The target is a carrier domain-containing protein from the Microgenomates group.

Target sequence: MDQTAQSIYKRIAEIVSEVTGSELSDVTPSADLHEDLGMSEIEIAMLVSHIEDEFEILLPKREVKRMMNVFEPVRVANLVELVLEEV

Starting nanobody binder, numbered sequentially along the chain: QVQLVETGGGLVQAGGSLRLSCAASGNTISNYFMGWYRQAPGKQRELVAAISSSGETKYADSVQGRFTISRDNAKNAVYLQMNSLTPEDTAVYFCNALNIDDDNSDTIERYWGQGTQVTVSS

Modelled complex:
Amino acid sequence: MDQTAQSIYKRIAEIVSEVTGSELSDVTPSADLHEDLGMSEIEIAMLVSHIEDEFEILLPKREVKRMMNVFEPVRVANLVELVLEEV
Amino acid sequence: QVQLVETGGGLVQAGGSLRLSCAASGNTISNYFMGWYRQAPGKQRELVAAISSSGETKYADSVQGRFTISRDNAKNAVYLQMNSLTPEDTAVYFCNALNIDDDNSDTIERYWGQGTQVTVSS
């Protein structure tokens, strides 16, 4: 992961930890938002709001809906890549 | 286009209570995820409380049991009741609204208020 991606990952991991109450060490790049981190719809909404404000970006609606679908695997690394594409 | 205006901030002594209000205009917020965030000087903005359109709530660990978020869709408003305040609660408090409906946009609707100052003295 390059320096820009690593910087985004570190910040996203802090936000996810804050939103979920998870230990920062549990928010790994391979962690699944649903299966591993147990994020609910409201937690994902809060995460999206924070990310868009912090990074001054607009996440595509289809990707936000994918994050909210409990049957769709979404890893922290996928979110980092999504943010990278929008910055 | 939604505008959010926070009111109810001010100076209060430790142990006291305040009730913040967030009035929305420009559109009905009944289908929105609503939240309160706060930011102390030199710190990053942090989540305080959130409420879904169905009324499910989530609180930061630091405010659980002391703060209550609620919504009144008839008044197009969201509230934060803050009890047992401590100096650590001192911050600017921001209202937030998020709508992810299948509407006219490829992006989600997201709005922030201008903030209201809460100062808790010891």

All structures and binding effects here are computed, not measured, and may be mistaken.

## Variant 1: I100G

What affinity change is expected from I100G in the binder's CDR3? A decrease. I100 rests against target M68, and with glycine the complex cannot be modelled confidently. Losing that hydrophobic side chain probably removes an anchor. The starting design remains the baseline.

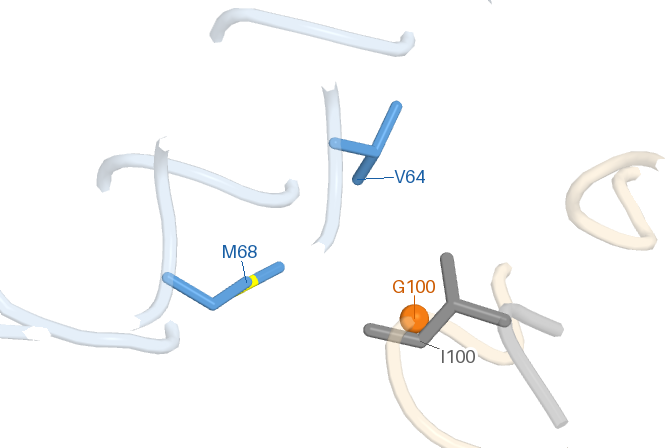
I100G near target V64 and M68, with the old side chain gray, the new one orange and target residues blue. Dashes in these pictures mark polar contacts in a single prediction; only those that persist from model to model count as bonds in the text.

## Variant 2: D101N

Does D101N in CDR3 strengthen or weaken the predicted complex? It does neither. Neither aspartate nor asparagine makes steady contact with the target, so the charge appears to matter little. D101 stays.

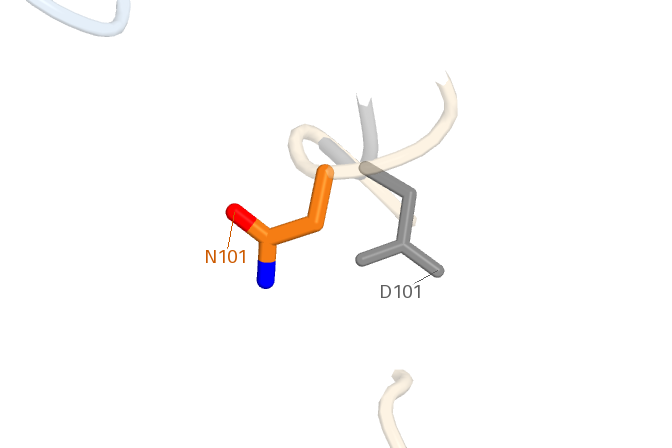
D101N, with no target residue close enough to draw.

## Variant 3: L98I

Is L98I in CDR3 predicted to hurt binding? No, it helps greatly. Leucine touches target A45, while isoleucine also reaches S49. Branching nearer the backbone may suit this helix surface. However, framework Y37, Q44 and R45 lose polar bonds to the target, so the contacts explain the gain only partly. L98I enters the baseline.

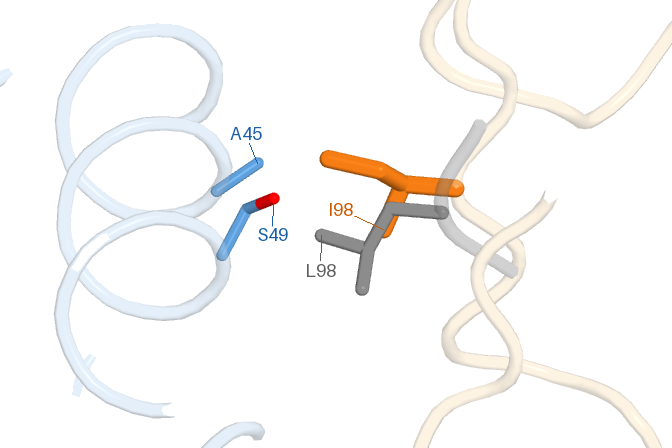
L98I beside target A45 and S49.

## Variant 4: R110E

With R110E in CDR3, how would the binder fare against the baseline? Likely worse. Arginine forms salt bridges with target E52 and D53. Glutamate keeps the hydrogen bond to target S49 but brings negative charge near E52, a plausible source of repulsion. It is not kept.

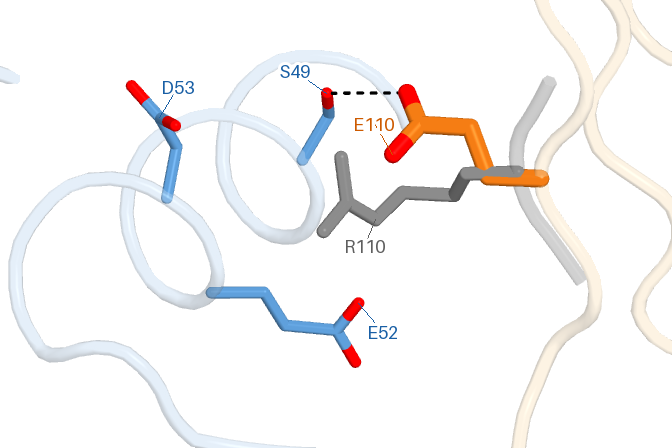
R110E among target S49, E52 and D53.

## Variant 5: R110S

What is the expected affinity change for R110S? An increase. Serine gives up the salt bridges but still lies against target S49, and it hydrogen-bonds to E52 through both side chain and backbone. Framework Y37 regains its bond to target M46, and framework R45 its salt bridge to D53. A small, neutral polar residue seems to suit this acidic patch better than either charge. R110S joins the baseline.

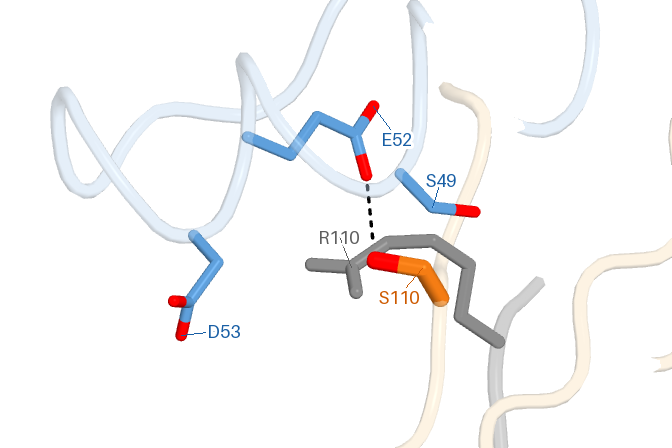
R110S among target S49, E52 and D53.

## Variant 6: G35A+I100G

Does G35A+I100G strengthen or weaken the modelled complex? It weakens it sharply. In CDR1, G35 grazes target M46, while alanine has no steady contact. In CDR3, I100 covers target V64 and M68, whereas glycine only brushes K65. That lost packing echoes variant 1, but alanine's share is unknown. Neither replacement is kept.

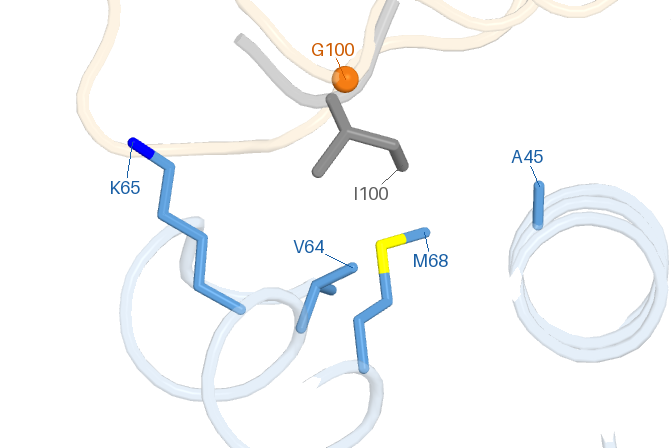
I100G near target A45, V64, K65 and M68.

## Variant 7: N96G

Is N96G in CDR3 expected to hurt binding? Yes, badly. Asparagine hydrogen-bonds to target S49, while glycine has no side chain to do so and loses steady contact. The missing bond is a likely cause, perhaps along with a floppier loop base. The baseline holds.

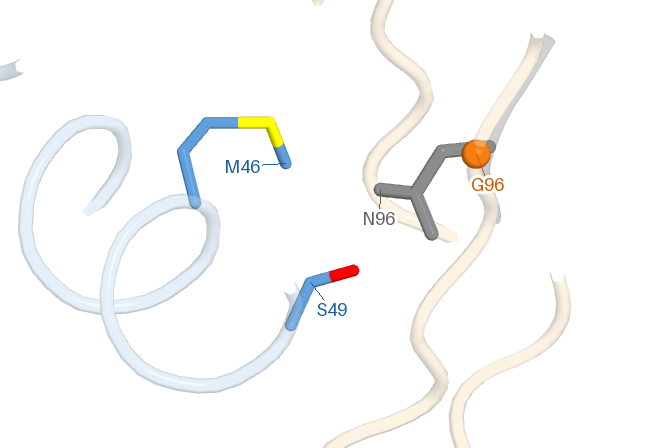
N96G near target M46 and S49.

## Variant 8: N96D

How would a binder carrying N96D compare with the baseline? Likely on par. Aspartate is close to asparagine in shape and preserves the hydrogen bond to target S49. Together with variant 7, this suggests that the bond matters more than the charge. N96 stays.

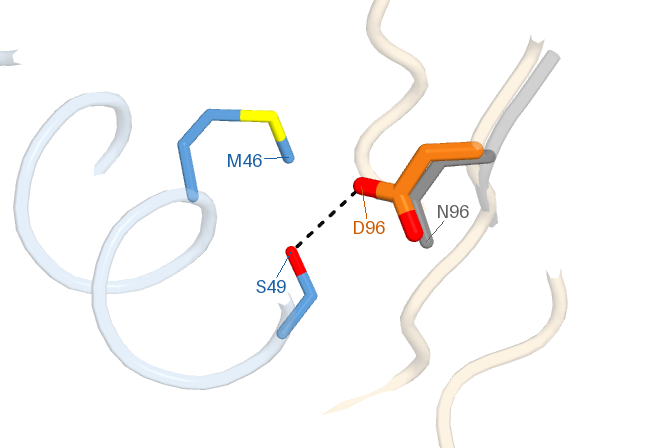
N96D near target M46 and S49.

## Variant 9: S52V+D106F

What should S52V+D106F do to predicted affinity? Lower it greatly. In the baseline, S52 of CDR2 touches target I42, and D106 of CDR3 pairs backbone to backbone with target K61. The variant yields no reliable pose. Either hydrophobic replacement could disturb the fit, and both are dropped.

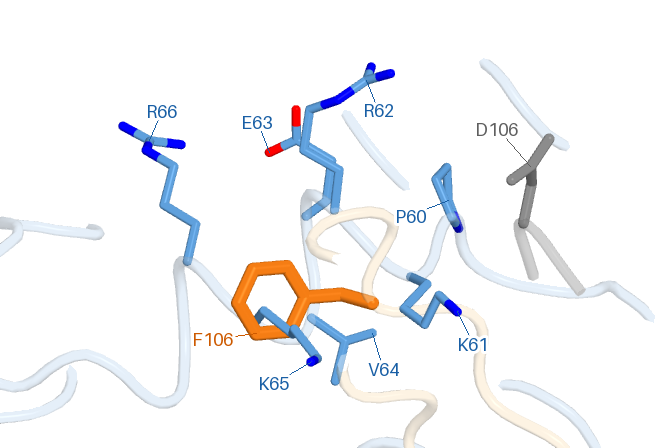
D106F laid onto the earlier design's pose, near target residues P60 to R66.

## Variant 10: K58I+S105G

Is the predicted complex stronger or weaker with K58I+S105G? Stronger. In CDR2, isoleucine keeps lysine's packing on target I42 and E43, while losing the salt bridge to E43 and the hydrogen bond to V19's backbone. In CDR3, glycine retains serine's backbone bond to target K61. Binder I100 now reaches target A45, and binder E109 meets target L58, so the loop may sit more closely. This variant alone cannot divide the credit. Both replacements enter the baseline.

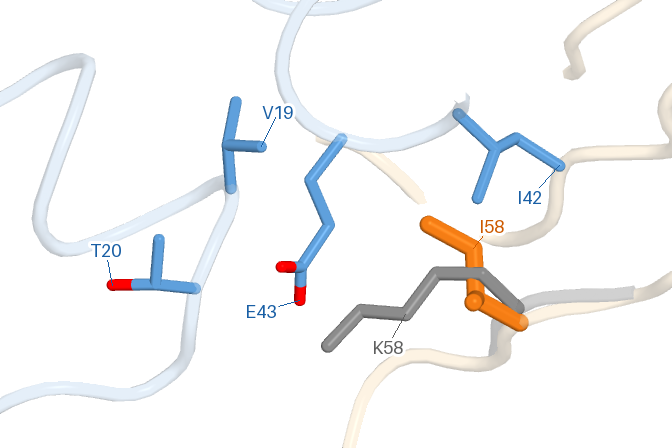
K58I near target V19, T20, I42 and E43.

## Variant 11: G105S+I108V

Does G105S+I108V, both in CDR3, harm predicted binding? No, it is essentially neutral. The restored serine keeps the backbone bond to target K61. Valine, like isoleucine, pairs with the backbone of target L59 and lies against K61 and V64. The baseline is unchanged.

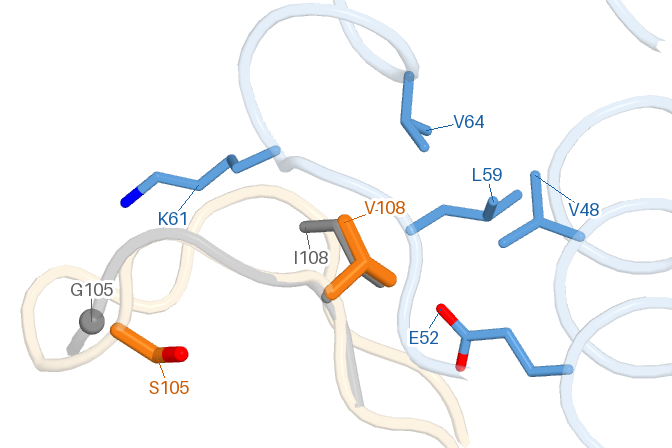
G105S+I108V near target V48, E52, L59, K61 and V64.

## Variant 12: D103R+I108V

Where would D103R+I108V stand relative to the baseline? Probably level with it. Position 103 of CDR3 only skims target K61 with either charge, and valine preserves the contacts at 108. Binder D102 gains a salt bridge to K61, while binder E109 leaves target L58. Neither replacement is adopted.

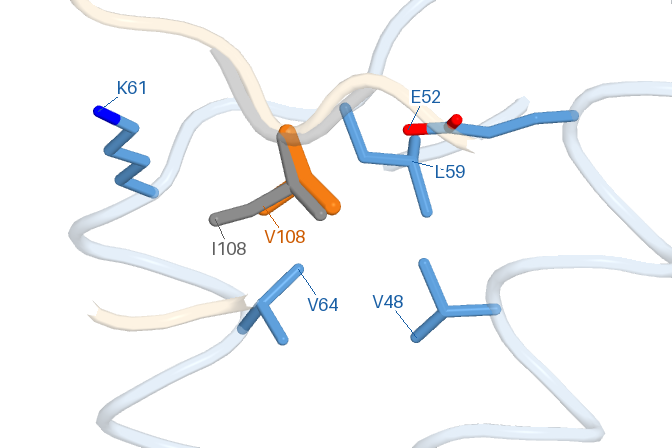
I108V near target V48, E52, L59, K61 and V64.

## Variant 13: G105S

What affinity change is expected from G105S alone? A decrease. The backbone bond to target K61 survives, but binder I100 trades contact with target A45 for K65. This suggests that glycine contributes to the gain in variant 10, perhaps by letting the loop bend more freely. The effect seems to depend on context, since variant 11 shows no penalty. G105 stays.

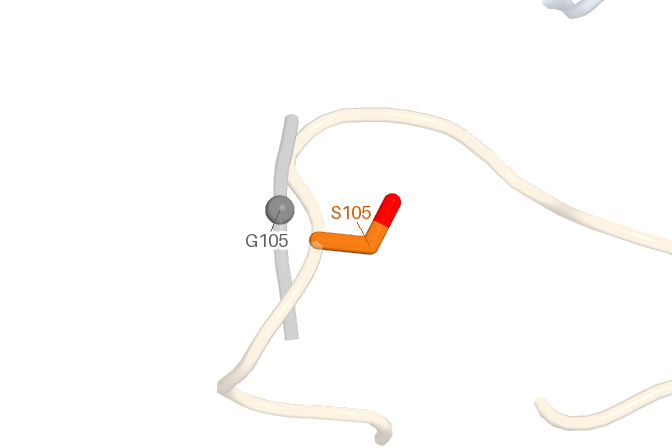
G105S, with no target residue close enough to draw.

## Variant 14: I108V

Does I108V alone strengthen or weaken the computed complex? Neither. Valine holds the same contacts with target L59, K61 and V64, so isoleucine's extra carbon appears dispensable. Binder D102 and E109 shift as in variant 12. I108 remains.

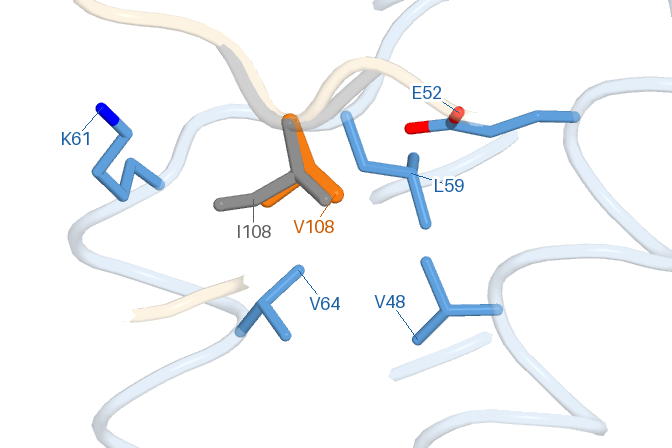
I108V near target V48, E52, L59, K61 and V64.

## Variant 15: I98Q+T107I

Is I98Q+T107I in CDR3 predicted to damage binding? Yes, severely. In the baseline, I98 sits on target A45 and V48, and T107 on target L58 and L59. No dependable pose emerges for the variant. Polar glutamine may suit its hydrophobic patch poorly, but T107I could also be responsible. Both are discarded.

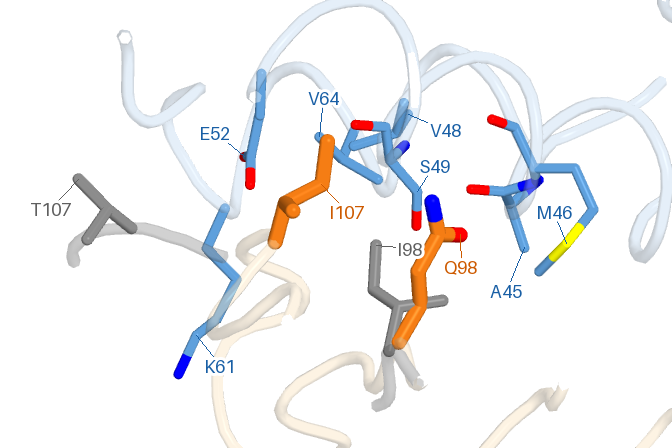
I98Q+T107I laid onto the earlier design's pose, near target A45, V48, S49, K61 and V64.

## Variant 16: D103R+G105S

How would the binder fare with D103R+G105S? Likely about as well as the baseline. Position 103 still just grazes target K61, and 105 keeps its backbone bond there. Binder I108 gains contact with target V48 and E52, which may offset binder I100 leaving target A45 and binder E109 leaving target L58. The baseline stands.

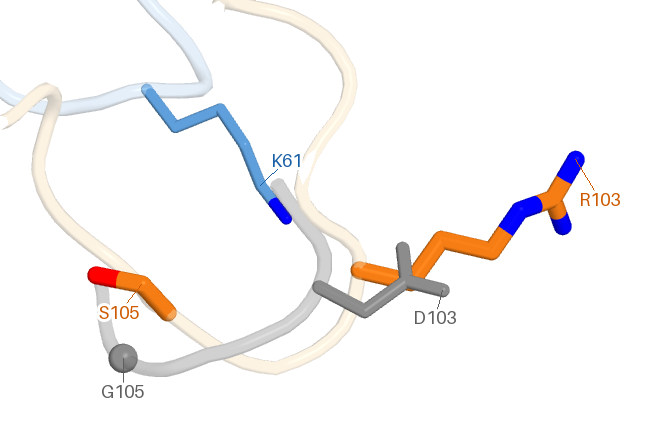
D103R+G105S near target K61.

## Variant 17: I108W

What is the expected effect of I108W on affinity? A large decrease. Tryptophan touches target K61 and V64 and extends to K65, but the backbone bond to L59 disappears, and binder I100 loses target V64. Since valine is tolerated, the bulky ring probably pushes the loop out of register. I108 stays.

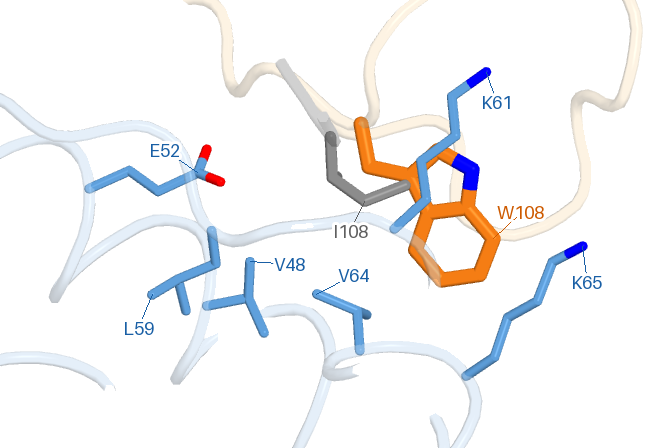
I108W near target V48, E52, L59, K61, V64 and K65.

## Variant 18: F33L+S110Y

Does F33L+S110Y strengthen or weaken predicted binding? It weakens it greatly. In the baseline, F33 of CDR1 spans target E41, I42 and A45, while S110 hydrogen-bonds to target E52. The variant cannot be placed with confidence. Leucine may cover too little surface, or tyrosine may crowd its site. Neither is kept.

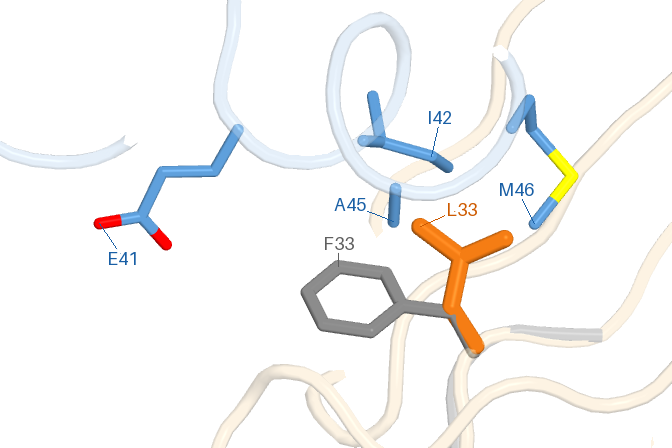
F33L laid onto the earlier design's pose, near target E41, I42, A45 and M46.

## Variant 19: F33I+I51D

Is F33I+I51D expected to hurt binding? Yes, substantially. Isoleucine at 33 keeps target I42 but loses E41 and A45, and binder I100 slips off target V64. Position 51 in CDR2 hardly meets target I42 before or after, though aspartate could unsettle the nanobody's own packing. The causes cannot be separated, and both replacements are dropped.

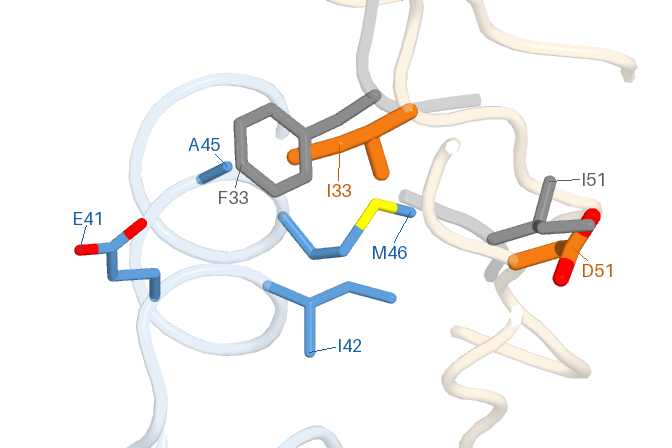
F33I+I51D near target E41, I42, A45 and M46.

## What this target wants

The best design carries K58I+L98I+S105G+R110S. It has a confidently modelled interface and is predicted to bind far better than the start.

Final sequence: QVQLVETGGGLVQAGGSLRLSCAASGNTISNYFMGWYRQAPGKQRELVAAISSSGETIYADSVQGRFTISRDNAKNAVYLQMNSLTPEDTAVYFCNAINIDDDNGDTIESYWGQGTQVTVSS

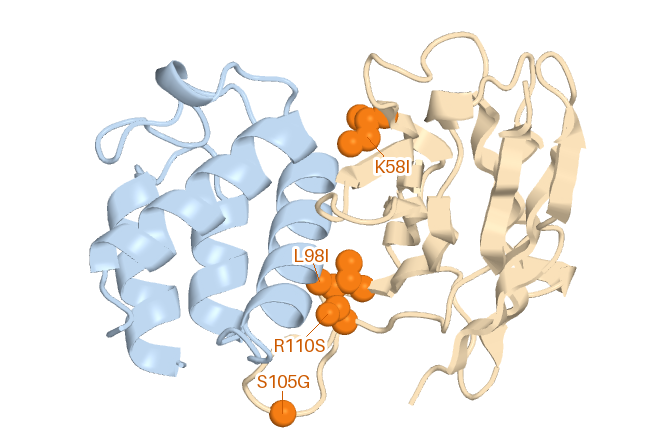
The final complex, with the target pale blue, the binder pale orange and side chains that differ from the start as orange spheres.

The predictions favor hydrophobic cover for the target's helices. Binder I98 lies on target A45 and V48, and binder I100 on target A45, V64 and M68. Binder F33, Y37, L47, A50 and I58 cover the area around target I42 and M46. F33 looks worth keeping, although it is only ever replaced alongside another residue.

For polar contacts, they favor asparagine or aspartate at binder 96 to bond with target S49, and small, neutral serine at 110 beside target E52. Binder positions 105 to 108 follow target L58 to K61, largely through backbone bonds. This stretch does well with isoleucine or valine at 108 and, less consistently, prefers glycine at 105. Charge at binder 101 and 103 seems to matter little.

The predictions argue against glycine at binder 96 or 100, glutamate at 110 facing the target's acidic patch, and a bulky ring at 108.